# Shaping a nanobody against a helix-turn-helix regulator

A glutamate projects from the first helix of the target, a helix-turn-helix transcriptional regulator from Bacilli, and both CDR1 and CDR2 of the starting nanobody rest against it. All structures and binding effects described here come from computational prediction, not from laboratory measurement.

Target sequence: MRTWMKELRISKGLTQEKVAESAGIKRPYYAMIESGDRNPSVNVAKLIADKLDFNWTIFFDKECNEKTHSEEVI

Starting nanobody: EVQLLESGGGEVQPGGSLRLSCAASGFTLSDYPMSWYRQAPGKQREWVSVILRSGFTVYAESVKGRFTISRDNAKNTLYLQMSSLRAEDTAVYYCAKAQYDDDDNYRLYWGQGTLVTVKP

Predicted structure:
Amino acid sequence: MRTWMKELRISKGLTQEKVAESAGIKRPYYAMIESGDRNPSVNVAKLIADKLDFNWTIFFDKECNEKTHSEEVI
Amino acid sequence: EVQLLESGGGEVQPGGSLRLSCAASGFTLSDYPMSWYRQAPGKQREWVSVILRSGFTVYAESVKGRFTISRDNAKNTLYLQMSSLRAEDTAVYYCAKAQYDDDDNYRLYWGQGTLVTVKP
């Protein structure tokens, strides 16, 4: 579960549909990314990260995320 | 009853610094993602920064490196330390609490705002 991603999206006042639109994907696919069921492609990851103002590599770098607990979904 | 009270606004010269505070009551601040927003005259309200429940912080590109969001859980208070202030930072600044359930529904609670004016 990418709770951090949900919290960030909601804090910016954005719906899943708005973020999905900005990333060029359908809302159900965005919802699976946010729930942790799917990882985005690199291109989609960058577009989501640009909309939500975070570093896109967080989607793919689980080992680094384990060392930065304040940055992880916990 | 959820209440958010912003303070610390005022007039400041370009390049100056200011610290905003947001006193929260009716809930435990660290249990929710907390944000700062701002609204310049005649413009839409704009997200500035968030501190997540975990303590992770994110900033709008326009303020990154100049603003620092933080919280003091003992005082149930959110802060925004602003430095290197510019004319475009002039706005009413709002503290916001994001509340959500397990589905995609959410609600933002707002304070009354505190005015920051950057002038020569």
């Amino acid at each position: 579960m990418r709770t951090w991603m949900k919290e960030l999206r909601i804090s910016k006042g954005l719906t899943q549909e708005k973020v999905a639109e900005s990333a060029g994907i359908k809302r159900p696919y965005y919802a699976m990314i946010e729930s942790g069921d799917r990882n985005p492609s690199v291109n989609v990851a960058k577009l989501i990260a640009d909309k939500l103002d975070f570093n896109w590599t967080i989607f793919f770098d689980k080992e680094c995320n384990e060392k930065t607990h304040s940055e992880e979904v916990i | 009853e959820v209440q958010l009270l912003e303070s610390g606004g005022g007039e400041v010269q370009p390049g100056g610094s200011l610290r905003l505070s947001c006193a929260a009551s009716g809930f435990t601040l660290s249990d929710y993602p907390m944000s700062w927003y701002r609204q310049a005259p005649g413009k839409q309200r704009e997200w500035v920064s968030v501190i997540l429940r975990s303590g992770f912080t994110v900033y709008a590109e326009s303020v990154k490196g100049r603003f620092t969001i933080s919280r003091d859980n003992a005082k149930n208070t959110l802060y925004l330390q602003m430095s290197s202030l510019r004319a475009e930072d002039t706005a009413v600044y709002y503290c916001a609490k994001a509340q959500y359930d397990d589905d995609d529904n959410y609600r933002l609670y707002w304070g009354q705002g505190t005015l920051v004016t950057v002038k020569p």

That glutamate is E7. Numbering runs sequentially along each chain, without an antibody numbering scheme. Every edit is made in the binder, and each variant is compared with the working design, the best one so far.

## CDR2 and its neighbours in CDR3

True or false: S54Y, at a CDR2 serine with no steady target contact, makes a weaker binder? True, it is predicted to be much weaker. The tyrosine finds no partner either, while binder Y37 loses its contacts with target K12 and binder R53 its backbone hydrogen bond to target E7. The bulky ring may disturb how the nanobody sits.

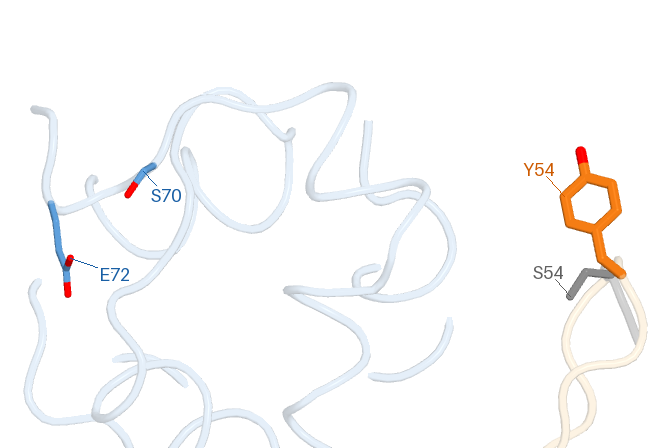
S54Y near target S70 and E72, with the old side chain gray, the new one orange and target residues blue. Each close-up shows one of several predicted models, with close polar atoms joined by dashes; the text counts only contacts that most of the models share.

What do R53L and D101P do to binding, given that R53 forms a salt bridge with target E7 and D101, in CDR3, has no steady contact? Predicted binding becomes much weaker. L53 keeps the packing and backbone hydrogen bond to E7 but cannot pair with its charge. That loss is a plausible cause, though proline may also constrain CDR3.

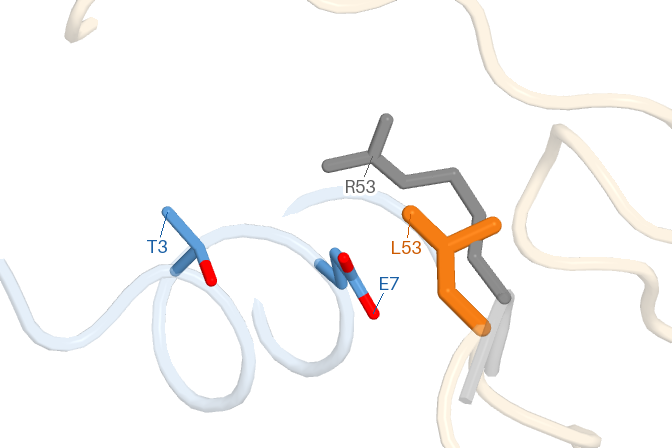
R53L beside target T3 and E7.

## CDR3 and the end of the target's first helix

Does the nanobody hold on more tightly with T57I and Y106F? T57 in CDR2 has no steady contact, while Y106 lies against target I10, G13 and L14 and hydrogen-bonds to the G13 backbone. The prediction says yes, and both edits enter the working design. F106 gives up the hydrogen bond but extends its packing to target T15, and I57 has no steady partner. The patch may suit a plain aromatic ring, although either edit could be responsible.

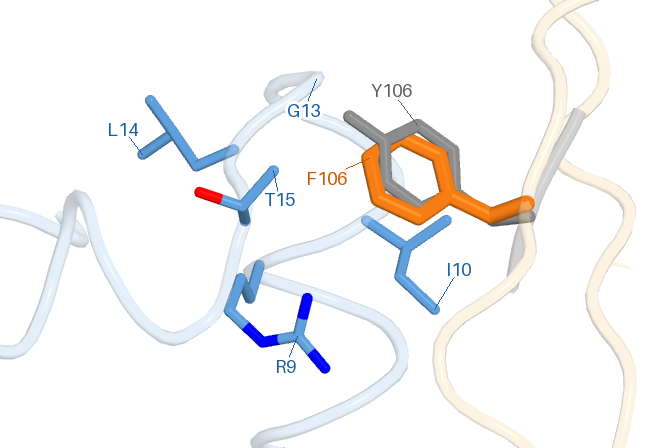
Y106F among target R9, I10, G13, L14 and T15.

Is affinity lost or gained when F106D puts an acid in place of the ring covering target I10, G13, L14 and T15? A great deal is predicted to be lost. D106 touches I10 and forms a salt bridge with target R9, but binder D104 loses its own bridge to R9. The edit seems to trade one ion pair for another while uncovering most of the patch.

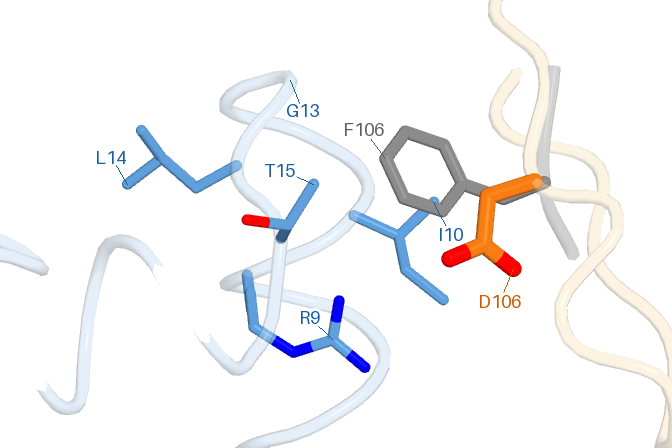
F106D with target R9, I10 and G13 to T15.

Is L108I harmful or helpful, at a CDR3 leucine that only grazes target I10, S11 and G13? Neither, by prediction, so the working design keeps its leucine. Isoleucine grazes the same residues. Elsewhere, binder D103 gains a salt bridge to target K6 while binder Y100 lets go of target E7, so gains and losses along the loop may cancel.

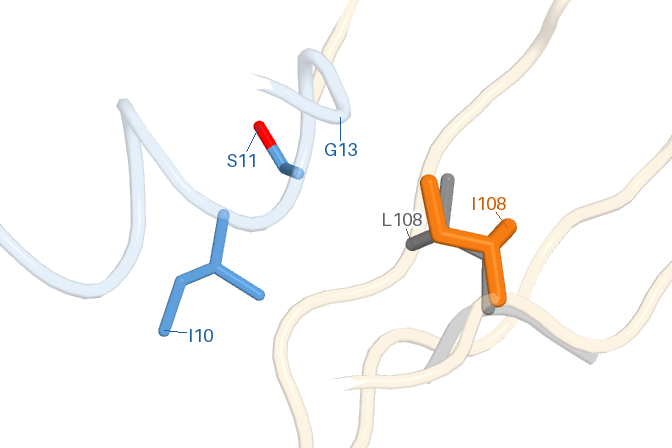
L108I facing target I10, S11 and G13.

If we make Y59H, Y100K, D101E and F106S, do we lose affinity? Y59 in CDR2 brushes target D53, Y100 contacts target K6, E7 and I10, D101 has a backbone hydrogen bond to K6, and F106 covers its patch. Yes, predicted affinity falls. The pose shifts, H59 and K100 lack steady contacts, and E101 meets I10. S106 hydrogen-bonds to target G13 but reaches neither I10 nor T15. Losing that ring may contribute, but the edits cannot be separated.

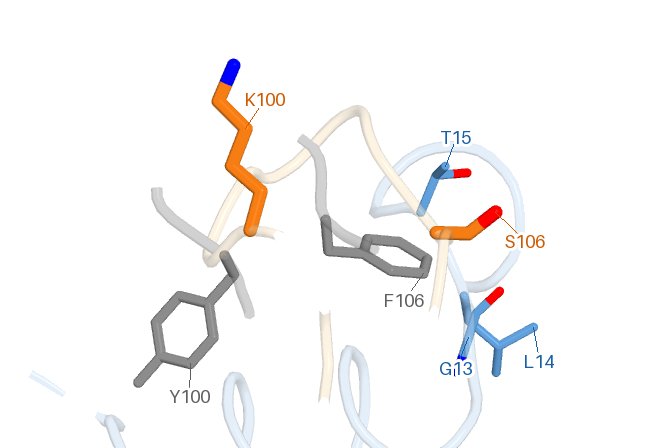
F106S and Y100K with target G13, L14 and T15, the earlier binder overlaid on the variant's pose.

## The binder's face around target I10 and S11

True or false: V50H with D104E weakens binding? V50 in CDR2 sits against target S11, and D104 pairs with target R9 and touches Q16. True, and by a wide predicted margin. The variant cannot be placed reliably on the target, so its contacts are unknown. Histidine may be too large beside S11, though the longer acid could also matter.

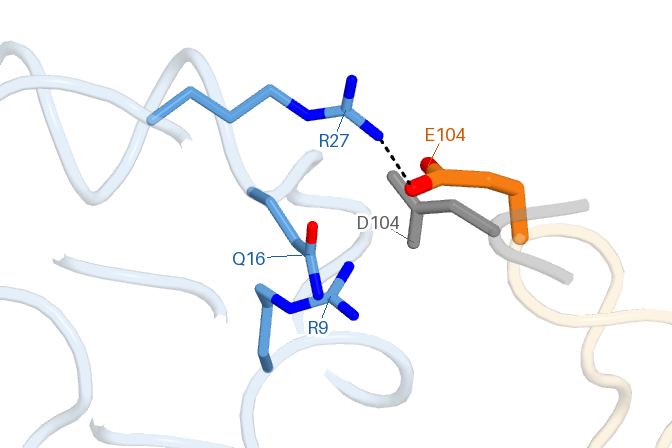
D104E near target R9, Q16 and R27.

What follows from F106N, which swaps the ring on target I10, G13, L14 and T15 for a small amide? Modelled binding becomes weaker. N106 keeps only the contact with I10, suggesting that a short polar side chain cannot span the turn after the helix.

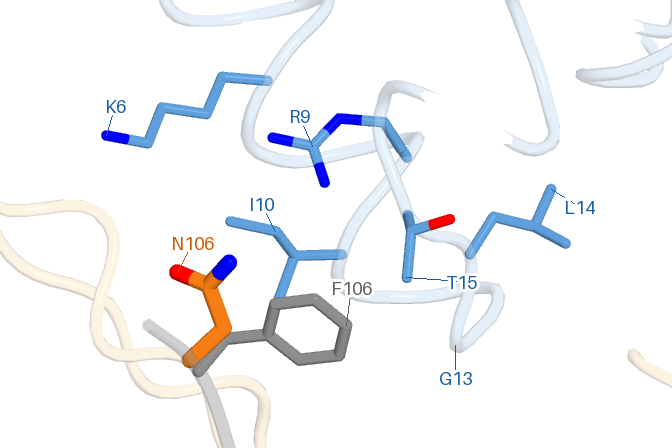
F106N with target K6, R9, I10 and G13 to T15.

Does F106V, replacing the same ring with a branched hydrocarbon, give a tighter hold? Seemingly not; the predicted grip loosens. Valine reaches target I10 and G13 but misses L14 and T15, and binder D104 loses its bridge to target R9. New packing by binder P33 and A98 on I10 apparently does not make up for the ring.

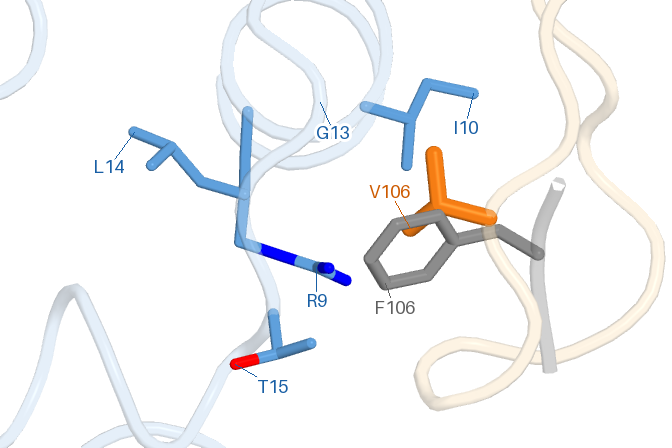
F106V beside target R9, I10 and G13 to T15.

Does the combination of P33V, A98S, Q99D and L108I lose or gain affinity? P33 in CDR1 rests on target E7. In CDR3, A98 and L108 skim the surface around target I10 and S11, and Q99 has no steady contact. It gains predicted affinity, and all four edits are carried forward. Their own contacts hardly change, although D99 now grazes I10. Binder framework residue W47 gains packing on target L8 and a hydrogen bond to S11, so the benefit may come indirectly, through better seating.

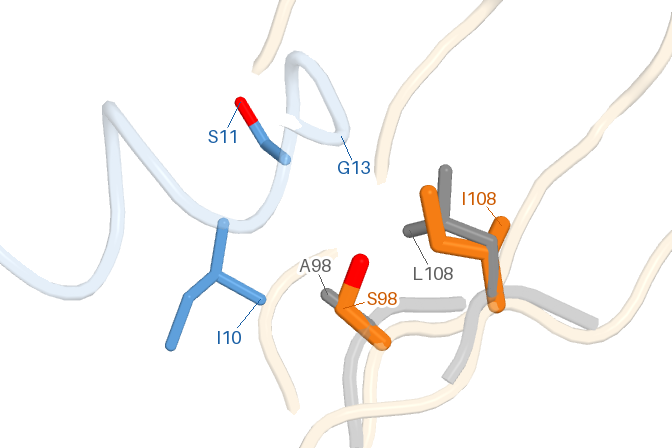
L108I and A98S facing target I10, S11 and G13.

Is F106L harmful or helpful, with leucine replacing the ring across target I10, G13, L14 and T15? Very harmful, according to the prediction. Leucine touches all the same residues, so its contacts alone do not explain the drop, though binder Y100 also separates from target E7. Taken with the other edits here, this suggests that a flat aromatic shape matters more than hydrophobicity alone.

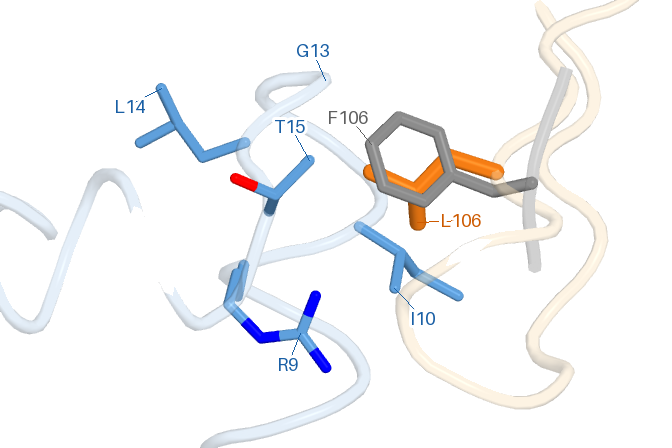
F106L among target R9, I10 and G13 to T15.

Do we lose affinity with S35I, at a CDR1 serine in only faint contact with target S11? Yes, computed affinity falls steeply, and no dependable pose emerges. A branched side chain may crowd a spot where the helix needs to come close.

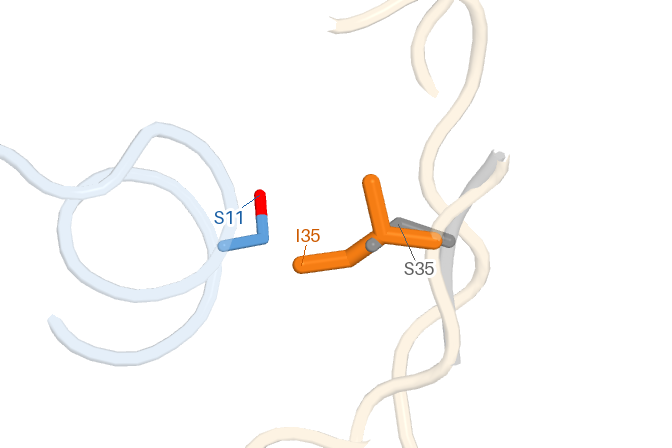
S35I beside target S11, the variant overlaid on the earlier design's pose.

## CDR2 near target W4, L8 and D53

True or false: F56M with V58S makes a weaker binder? F56 leans on target I58, and binder V58 on target L8 and D53. False, it is predicted to be stronger and becomes the working design. M56 lies against target W4, S58 hydrogen-bonds to the D53 backbone, and binder L52 takes over from W47 on L8. Either the flexible methionine or the new hydrogen bond could account for the gain.

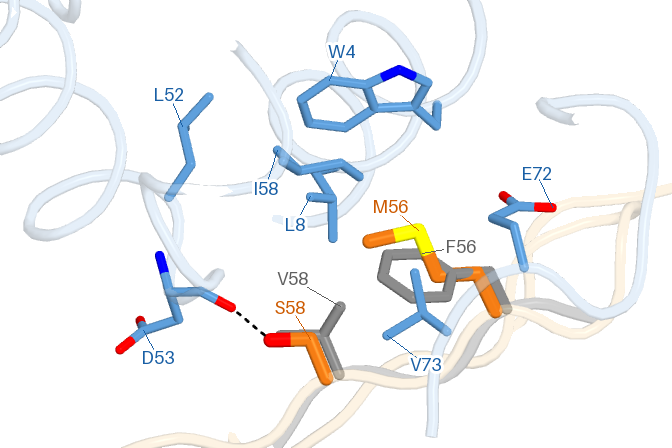
V58S and F56M with target residues including W4, L8, D53 and I58.

What is the consequence of making V50Y, R53N, Y100W and D101K together? V50 touches target S11, R53 pairs with target E7, Y100 spans target K6, E7 and I10, and D101 hydrogen-bonds to K6. Binding is expected to become far weaker. There is no trustworthy pose to inspect, but crowding at S11, a lost salt bridge and a positive charge near K6 are all possible causes.

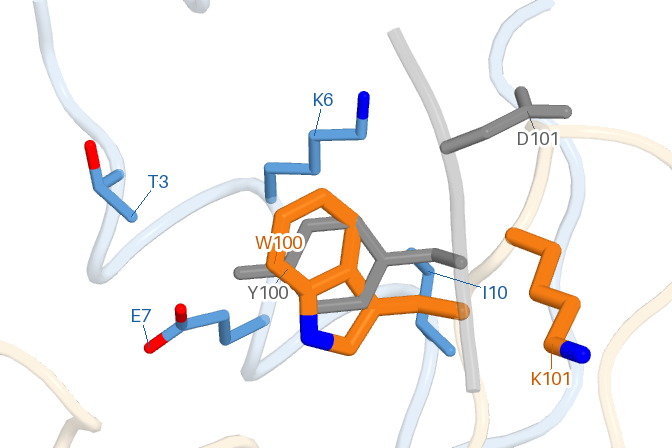
Y100W and D101K near target T3, K6, E7 and I10.

Is the hold tighter with L52R and Y100T, where L52 covers target W4, E7 and L8, and Y100 covers K6, E7 and I10? Seemingly not; the modelled grip loosens greatly. The pose shifts, R52 hydrogen-bonds to the W4 backbone but packs only against E7, and T100 keeps only I10. Binder W47 and S58 both leave target D53. A long, charged side chain may fit poorly beside the nonpolar W4 and L8.

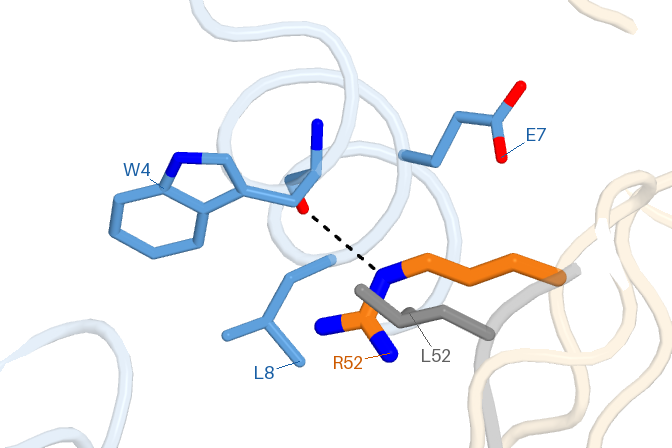
L52R against target W4, E7 and L8.

## The loops flanking target E7

Does Y100G lose or gain affinity by removing the side chain that covers target K6, E7 and I10 and hydrogen-bonds to E7? Neither, in the prediction, and the working design keeps Y100. Glycine only brushes I10, and binder D104 loses its bridge to target R9, but binder I57 gains contacts with target E72 and V73. Either the tyrosine contributes little or the new contacts compensate.

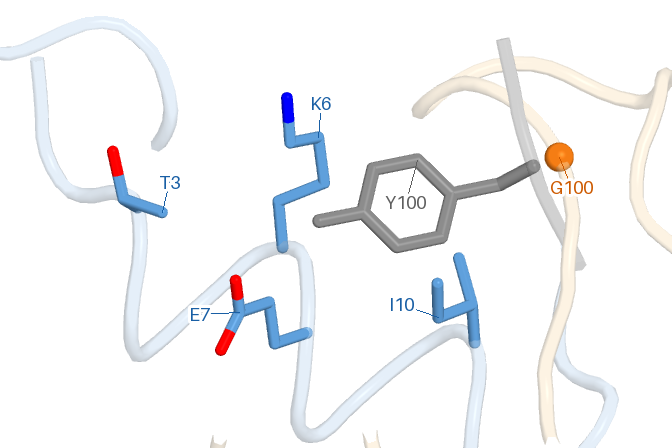
Y100G beside target T3, K6, E7 and I10.

Is V33N with Y100L harmful or helpful, given that both old residues touch target E7 and Y100 also reaches K6 and I10? Strongly harmful, as computed, with no reliable placement of the binder. Since glycine is tolerated at position 100, suspicion falls on the polar N33, although leucine could cause trouble of its own.

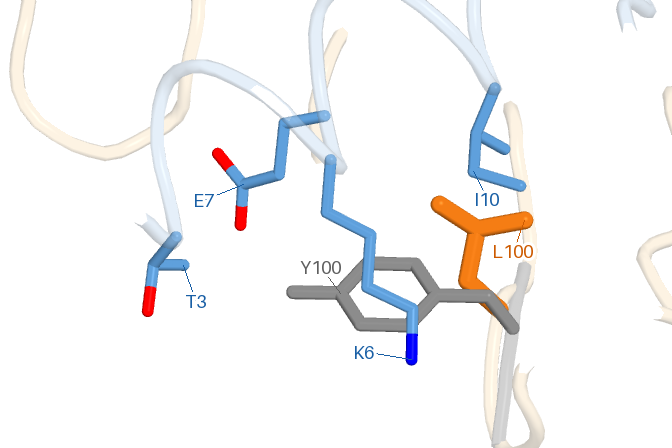
Y100L with target T3, K6, E7 and I10, the variant overlaid on the earlier design's pose.

## The CDR2 strand beside target D53

If we make Y59F, taking the hydroxyl from a tyrosine that just brushes target D53, do we lose affinity? No, predicted affinity rises, and the edit is kept. F59 only grazes target D53 and V73. However, binder G55 gains a backbone hydrogen bond with target E71, binder M56 meets target I74, and binder W47 replaces L52 on target L8. The effect looks indirect, perhaps helping CDR2 line up with the target's C-terminal tail.

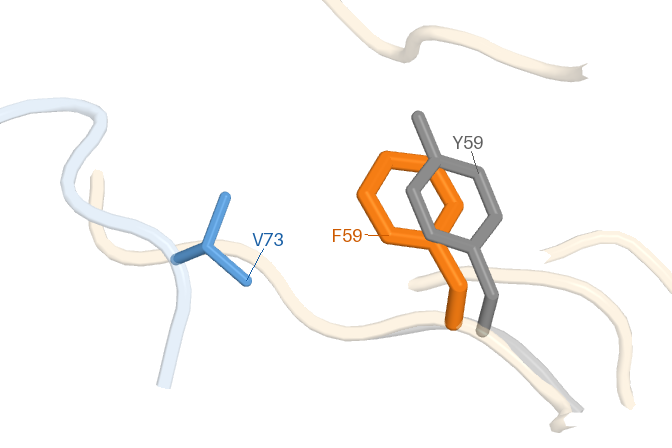
Y59F near target V73.

## The whole interface

The Y59F variant is the best design overall and is predicted to bind far better than the start. It carries P33V, F56M, T57I, V58S, Y59F, A98S, Q99D, Y106F and L108I.

Final nanobody: EVQLLESGGGEVQPGGSLRLSCAASGFTLSDYVMSWYRQAPGKQREWVSVILRSGMISFAESVKGRFTISRDNAKNTLYLQMSSLRAEDTAVYYCAKSDYDDDDNFRIYWGQGTLVTVKP

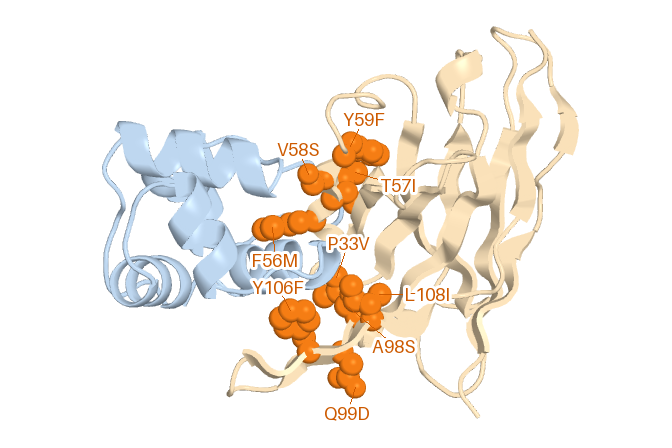
The final complex, with the target pale blue, the binder pale orange and side chains that differ from the start as orange spheres.

What does this target want from a binder? The predictions most clearly favor an aromatic ring at binder position 106, spread over target I10, G13, L14 and T15. Along the helix, the favored design has nonpolar V33, V50 and L52, with framework Y37 and W47 hydrogen-bonding to target S11. Binder R53 and D104 supply opposite charges for target E7 and R9. Binder S58 offers a hydroxyl to the target's D53 backbone, while binder G55 and I57 pair backbone to backbone with the target's tail, with phenylalanine preferred to tyrosine at 59. Much of this rests on modelled contacts or combined edits, so it is less certain than the preferences at 106 and 59.

The predictions argue against aliphatic, small polar or acidic residues at 106, and against added bulk at 35 and 54. More tentatively, they disfavor large rings at 50, a charge at 52, a polar residue at 33 and removal of the arginine at 53. Position 100 can do without its side chain despite its broad contact with the helix.